Reshaping a minibinder against a cytochrome c5 family protein

Let's begin with the surface that the binder covered. The target was a cytochrome c5 family protein from Gammaproteobacteria, and the site was a short helical stretch together with the loops beside it. Methionines, valines, alanines and prolines made up much of it, with a few polar side chains among them.

Here is the target: MKKLLVMSAVAALTLSANVLAQDGKAVYDKACHVCHSMGVAGAPKSHNEADWAPRLKLGLGELVKVVKKGKGAMPPGGMCTDCTDADYQAAIKYMSSAKK

And here is the 80-residue minibinder that served as the start: SRIEDFLRRLRASRGRVSREEMEELFEELLELIAEAGIEEDMREELRHIVEQLQRNWRQHPSFEPKYVVKILISIVEMVQ

This is the structural model for those sequences.
């Protein structure tokens, strides 16, 4: 009985966390585009392949760590206060792609 | 010039800006963008990003002013 209840609770929490990533464009529009749309403060410019190519070599996992720690003028977590790792990945995929 | 004076004020603040002062900085920067001798598509984009930065800052009281000031400095440098 105890083991079954614990497994049910863990499964429910896991499913909720894994399914609810925000739309990458929506995250970009609310939190990222301020700097990334025009390359403010040295930010890699959204949809600019030359700016993003060297960053993408690090891998999405490393790029999420960079956003969460902050870098230069980019504050810890960017400007997103409710992003999960999956939300950050979605935003990075969106702004690093060649077309909107 | 007014742009140079604004930039000097931002740099002199050392990232120490009250919430009221920050609102004044946003409003003055929007005026500078409106008056700057820049292309209209650049003016529209800069206005859009400044207004979004202001909304983000208002909604997140823990957002440290030093990051906002750094971003404002970079935007002003683009207007010069």
């Amino acid at each position: 009985m105890k083991k079954l209840l614990v497994m049910s609770a863990v499964a429910a929490l896991t499913l909720s966390a894994n399914v609810l990533a925000q739309d990458g464009k929506a995250v970009y529009d609310k939190a990222c585009h301020v700097c990334h749309s025009m390359g403010v403060a040295g930010a890699p410019k959204s949809h600019n392949e030359a700016d993003w190519a060297p960053r993408l070599k690090l891998g999405l996992g490393e790029l999420v760590k960079v956003v969460k720690k902050g870098k230069g003028a980019m504050p810890p977590g960017g400007m997103c206060t409710d992003c999960t790792d999956a939300d950050y990945q979605a935003a990075i995929k969106y702004m690093s792609s060649a077309k909107k | 010039s007014r742009i140079e004076d604004f930039l000097r004020r931002l740099r002199a603040s050392r990232g120490r800006v009250s919430r009221e002062e920050m609102e004044e900085l946003f409003e003055e920067l929007l005026e500078l963008i409106a008056e700057a001798g820049i292309e209209e598509d650049m003016r529209e984009e800069l206005r859009h990003i400044v207004e979004q930065l202001q909304r983000n800052w208002r909604q997140h009281p823990s957002f440290e002013p030093k990051y906002v000031v750094k971003i404002l400095i970079s935007i002003v440098e683009m207007v010069q």

Nothing was tested at the bench: all structures and effects on binding were computed.

Helix 3 of the binder lay along target residues K30, H33, V34, S37 and M38. The following loop reached the target's P75, M79 and T81, and helix 4 covered its C35, M38, V40, A41 and the run from A73 to P76. Each step made one edit to the binder and was compared with the best design up to that point, which I'll call the reference.

Step 1. F63W was predicted to weaken binding. In the binder's loop, F63 had rested against target residues P75 and M79, and with tryptophan there the binder could no longer be placed reliably. Both side chains are aromatic, so the likely difficulty was the extra bulk of the double ring. The starting design remained the reference.

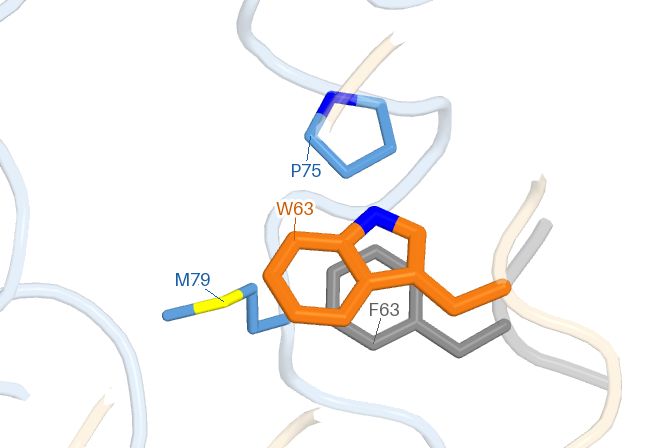
F63W beside target residues P75 and M79, with the old side chain in gray, the new one in orange and the target's residues in blue. Only one of the repeated predictions is pictured each time, with dashes for its possible hydrogen bonds; a bond that most other predictions lack is treated as absent in the text.

Step 2. Adding I49F to the binder was expected to make binding weaker. From helix 3, I49 had touched the target's V34 and M38, whereas the variant had no dependable position on the target. Phenylalanine kept the site hydrophobic, but its broad, rigid ring may have needed more room than those neighbours allowed.

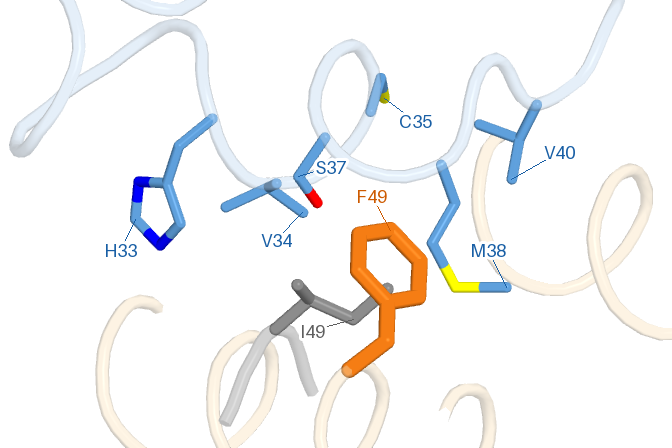
I49F, with target residues including H33, V34 and M38.

Step 3. I75N left the design a weaker binder in the prediction. I75, on helix 4, had made a nonpolar contact with the target's V40. No trustworthy complex emerged with asparagine, plausibly because its amide needs hydrogen-bond partners and a valine side chain offers none.

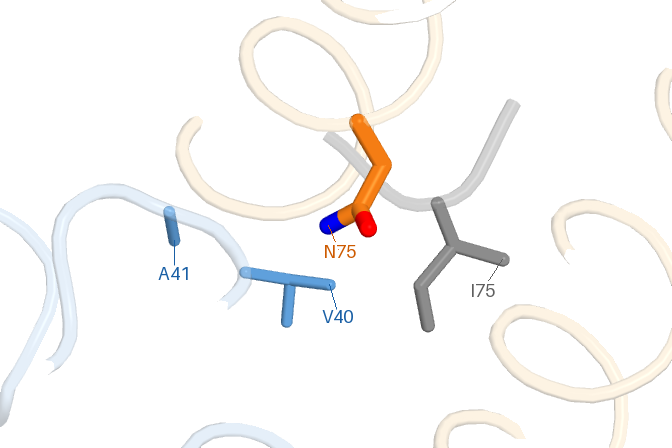
I75N next to the target's V40 and A41.

Step 4. L53K weakened the computed binding. This helix 3 leucine had bridged the target's V34 and M79, one in a helix and the other in a loop. With lysine, the binder's placement became uncertain. Lysine does have a long carbon chain, but drawing its charged tip out of water was probably costly.

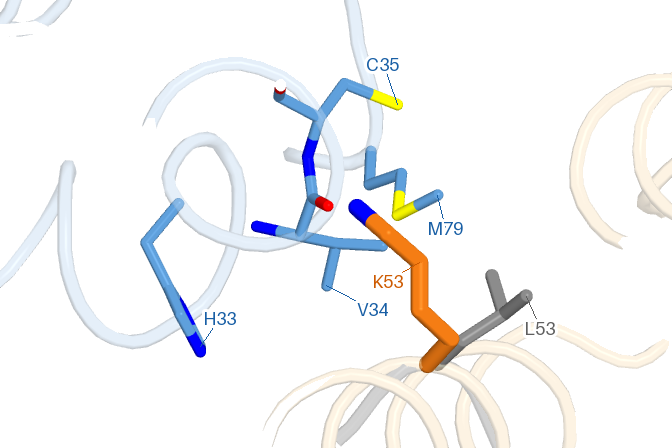
L53K laid onto the earlier design's pose, with target residues H33, V34, C35 and M79.

Step 5. Introducing L46D made the predicted binding weaker. L46, earlier in helix 3, had leaned on the target's M38, as had the binder's E45, I49 and M78. The variant gave no convincing complex. A short, charged aspartate would presumably be a poor member of that cluster around a greasy methionine.

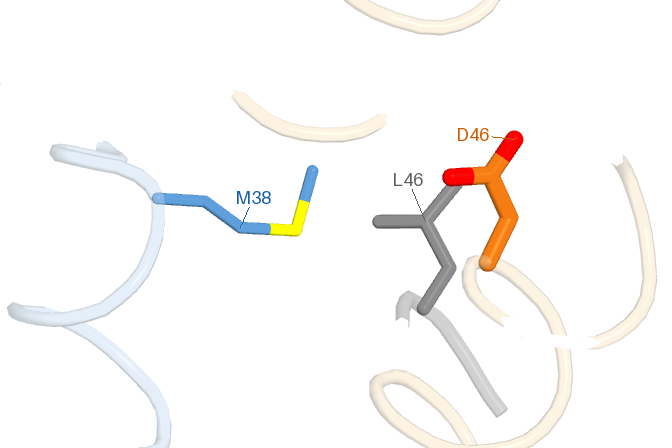
L46D alongside target residue M38.

Step 6. L53A yielded a weaker predicted binder, and where it sat was unclear. Alanine brought no charge, so this edit told us something about size. A single methyl group probably could not span the target's V34 and M79 as leucine had.

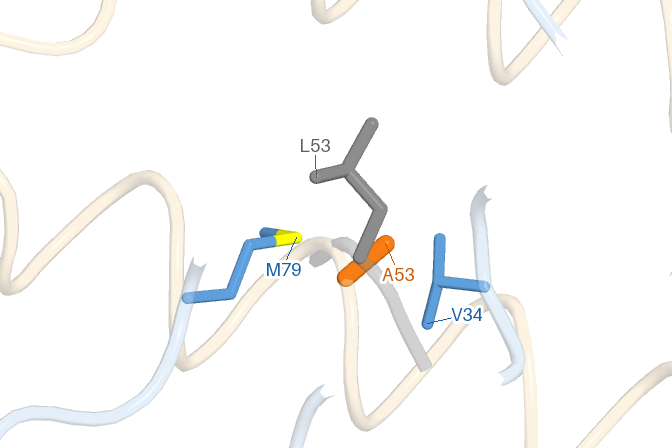
L53A with the target's V34 and M79.

Step 7. I71L was computed to weaken binding. I71 had reached from helix 4 to the target's C35, and the leucine variant could not be positioned with confidence. Notice that these two side chains have the same atoms and differ in where they branch. That suggests that shape mattered here, although there were no reliable new contacts to confirm it.

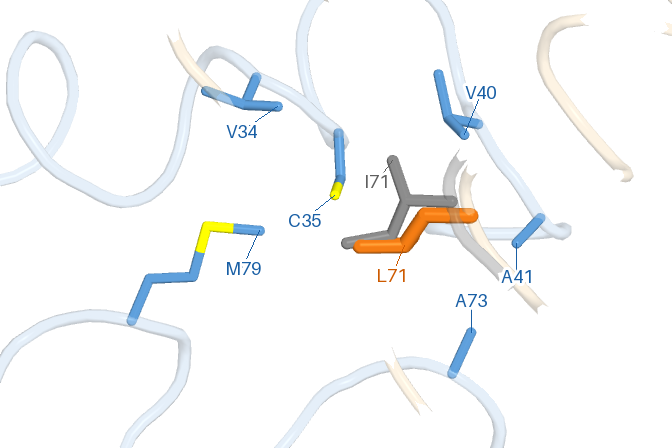
I71L among target residues including C35, V40 and A73.

Step 8. With M78R added, binding was expected to be weaker. Near the end of helix 4, M78 had lain across the target's M38 and V40. Arginine is also long and flexible, but it left the complex poorly defined, perhaps because its charged end did not suit those two nonpolar partners.

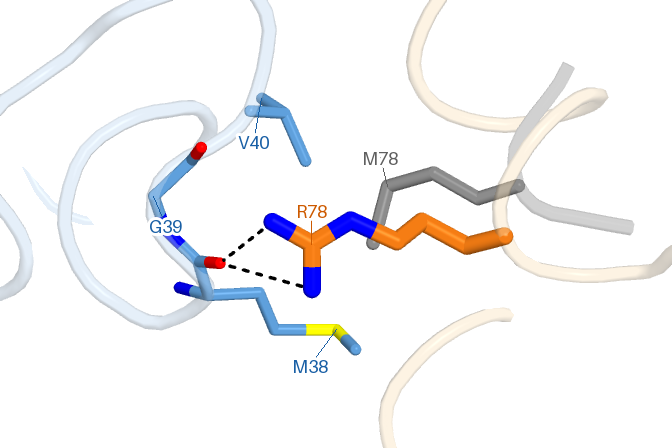
M78R near target residues M38, G39 and V40.

Step 9. K70E left the design about as good a binder, by prediction. At this helix 4 position, lysine and glutamate both touched the target's A73. Since reversing the charge did so little, the contact probably came from the carbon stem that both possess. The edit was not carried forward.

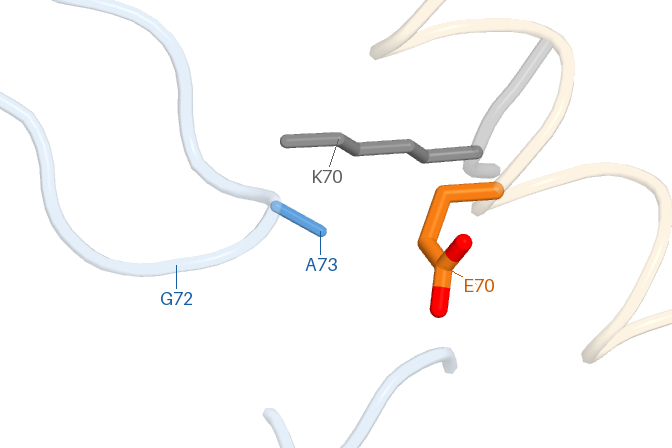
K70E beside the target's G72 and A73.

Step 10. I49R weakened the modelled binding. Where isoleucine had fitted against the target's V34 and M38, arginine gave no arrangement that could be trusted. Like phenylalanine in step 2, it was larger than the original, and it also carried a charge. Either property could have been responsible.

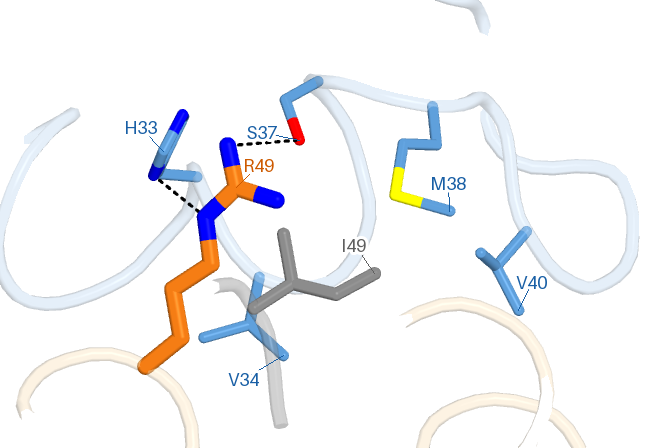
I49R, with target residues including V34, S37 and M38.

Step 11. Putting in L53T was predicted to make binding weaker. Leucine's contacts with the target's V34 and M79 again gave way to a doubtful placement. Threonine is shorter and partly polar, so, taken with lysine and alanine, it suggested that this position needed a substantial nonpolar side chain.

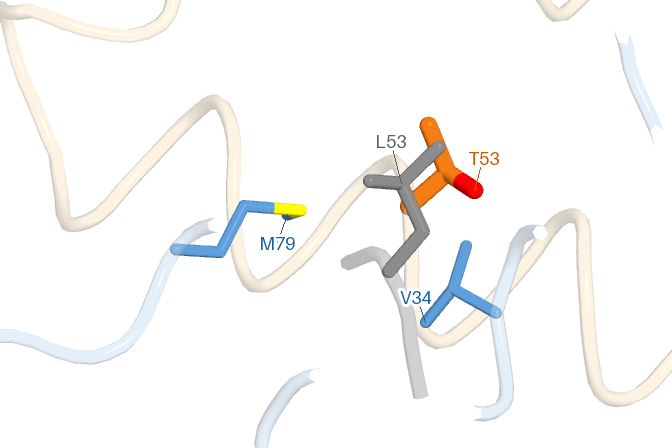
L53T shown with target residues V34 and M79.

Step 12. E64R gave a binder of roughly equal predicted strength. Neither glutamate nor arginine at this loop position kept a consistent contact with the target, which fits the result. Elsewhere, the binder's N56 lost its hydrogen bond to the backbone of the target's K30, at no evident net cost. The reference stayed as it was.

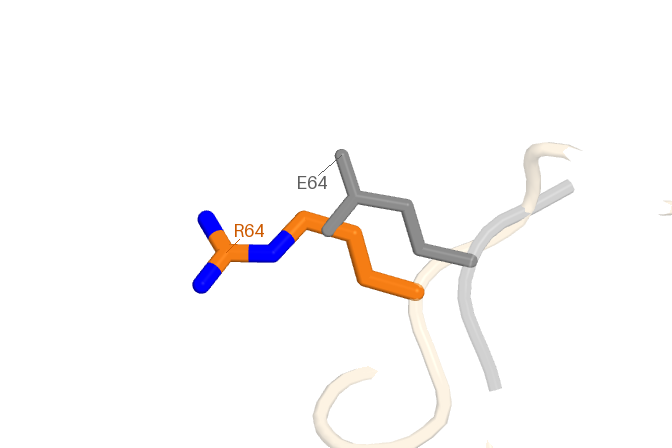
E64R, with no target residue near enough to be drawn.

Step 13. Y67N was predicted to weaken binding. From helix 4, the tyrosine had spread over the target's A73, M74, P75 and P76, and without it the model could not settle on a complex. Aromatic rings sit well against prolines, and a small amide probably could not replace that broad surface. The reference was still the starting design.

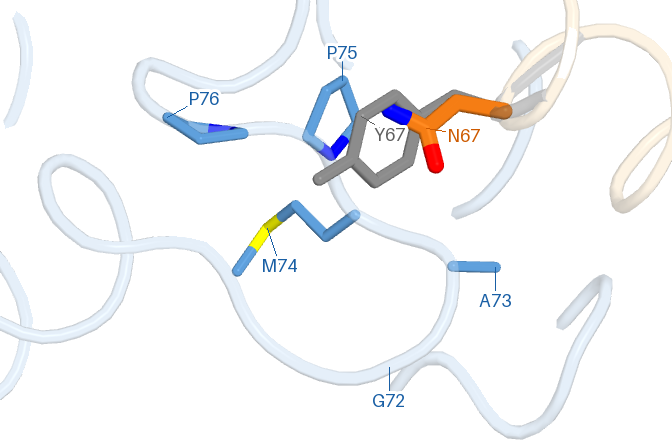
Y67N laid onto the earlier design's pose, with target residues G72 through P76.

Step 14. Adding H60D made the predicted binding far tighter, and this variant became the reference. In the binder's loop, aspartate touched the target's T81 just as histidine had, while the binder's L53 lost its contact with the target's M79. Those contacts do not explain so large a gain. Aspartate often steadies turns by hydrogen bonding to nearby backbone, but here that is only a possibility.

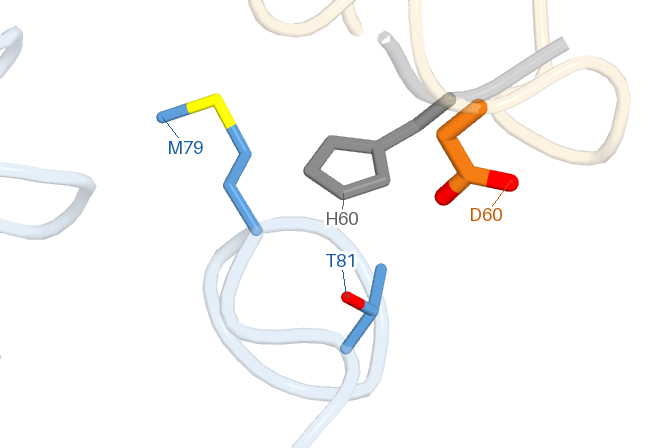
H60D near the target's M79 and T81.

Step 15. K70N, made on the H60D design, left it a weaker binder in the model. Asparagine had no lasting contact with the target, where lysine had reached A73. Along helix 4, Y67 also lost the target's A73, and S74 lost its V40. Recall that glutamate was tolerated here on the earlier reference, so the trouble was more likely asparagine's shorter stem than the loss of positive charge.

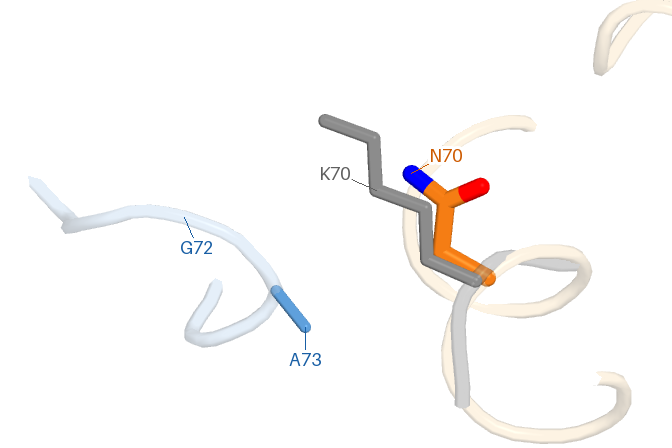
K70N with target residues G72 and A73.

Step 16. F63L improved the computed binding and joined H60D in the reference. Leucine kept both of phenylalanine's partners on the target, P75 and M79. Meanwhile, the binder's L53 regained M79, and the target's M38 gained a contact with the binder's M42 while losing one with I49. Considering how tryptophan fared, a smaller hydrophobic residue in this loop may have let the binder seat itself more comfortably.

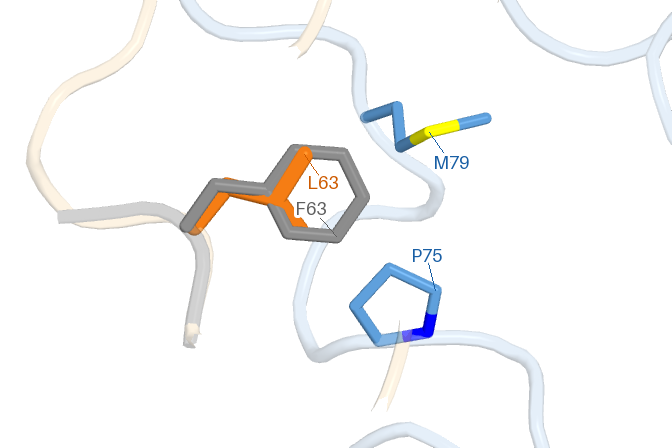
F63L alongside the target's P75 and M79.

Step 17. With Q52L added, binding was expected to be tighter, so the reference became Q52L/H60D/F63L. In the previous reference, this helix 3 glutamine had touched the target's K30, H33 and V34 and formed a hydrogen bond to the K30 backbone. Leucine gave up that bond but kept all three neighbours, and the binder's E45 gained a hydrogen bond to H33. A better nonpolar match, the new bond, or both may have outweighed the loss.

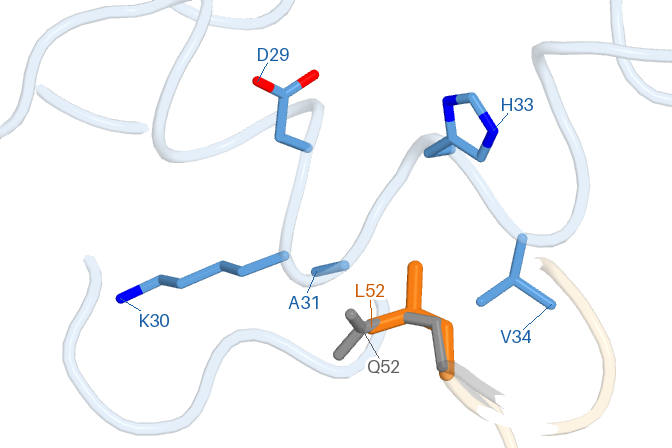
Q52L, with target residues including K30, H33 and V34.

Step 18. I49E left the design a far weaker predicted binder and was dropped. Isoleucine had by now touched only V34 on the target. Glutamate lay against both V34 and H33 and formed hydrogen bonds to H33 and S37. However, the binder's E45 lost its bond to H33, H48 lost contact with that same histidine, and N56 parted from the target's M79. The new bonds probably could not repay the cost of burying a charge and displacing existing partners.

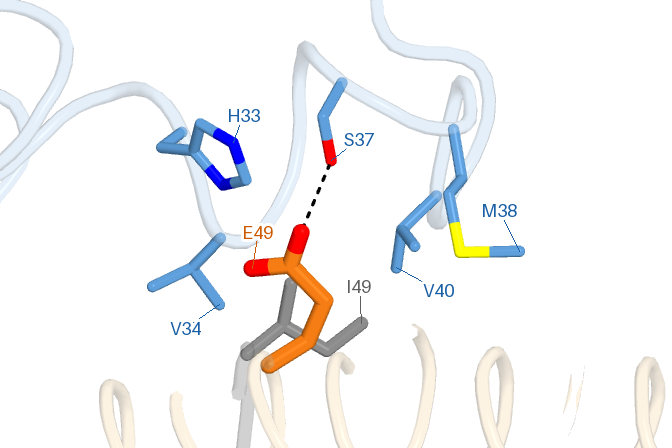
I49E among target residues including H33, V34 and S37.

Step 19. L53F had essentially no effect on predicted binding, and the reference kept its leucine. Phenylalanine bridged the same target pair, V34 and M79, although the binder's N56 lost its contact with M79. This fitted the earlier reading of position 53: a large nonpolar side chain seemed to be needed, and either a branched chain or a ring could serve.

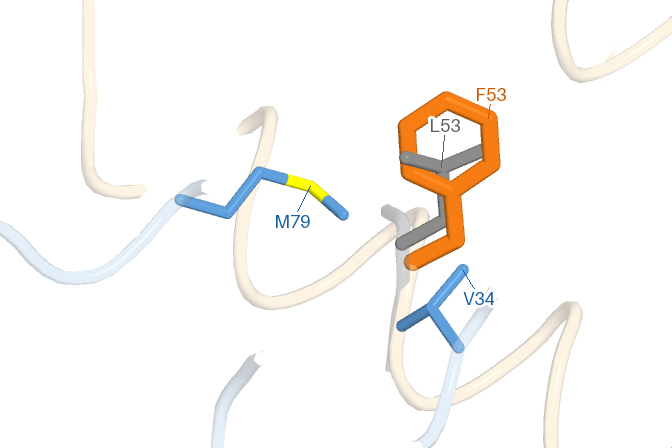
L53F next to target residues V34 and M79.

The best design overall was therefore Q52L/H60D/F63L. It was predicted to bind far better than the start, and its interface was modelled with confidence.

Here is its sequence: SRIEDFLRRLRASRGRVSREEMEELFEELLELIAEAGIEEDMREELRHIVELLQRNWRQDPSLEPKYVVKILISIVEMVQ

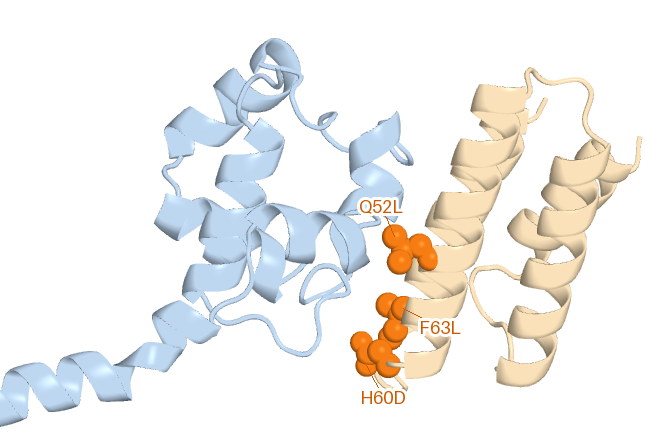
The whole final complex, with the target in pale blue, the binder in pale orange and the side chains of Q52L/H60D/F63L as orange spheres.

So what did this target want from a binder? The predictions favored a largely nonpolar face across two helices. On helix 3, that meant L46 against the target's M38, I49 and L52 against its V34, and leucine or phenylalanine at 53 spanning its V34 and M79. On helix 4, it meant the Y67 ring over the target's A73 to P76, I71 on its C35, and I75 and M78 around its V40. At binder position 70, lysine or glutamate could reach the target's A73.

In the binder's loop, the predictions strongly favored aspartate over histidine at 60, preferred leucine to an aromatic ring at 63, and accepted either charge at 64. The favored design also made hydrogen bonds from E45 to the target's H33 and S37, and from N56 and S74 to the target's backbone at K30 and A41, though none of those three binder positions was varied.

As for what to avoid in the binder, the predictions went against charge at 46, 49, 53 and 78, short replacements at 53, 67, 70 and 75, extra bulk at 49 and 63, and even leucine at 71. At 49 and 52, they favored a nonpolar fit over a side chain that made hydrogen bonds of its own.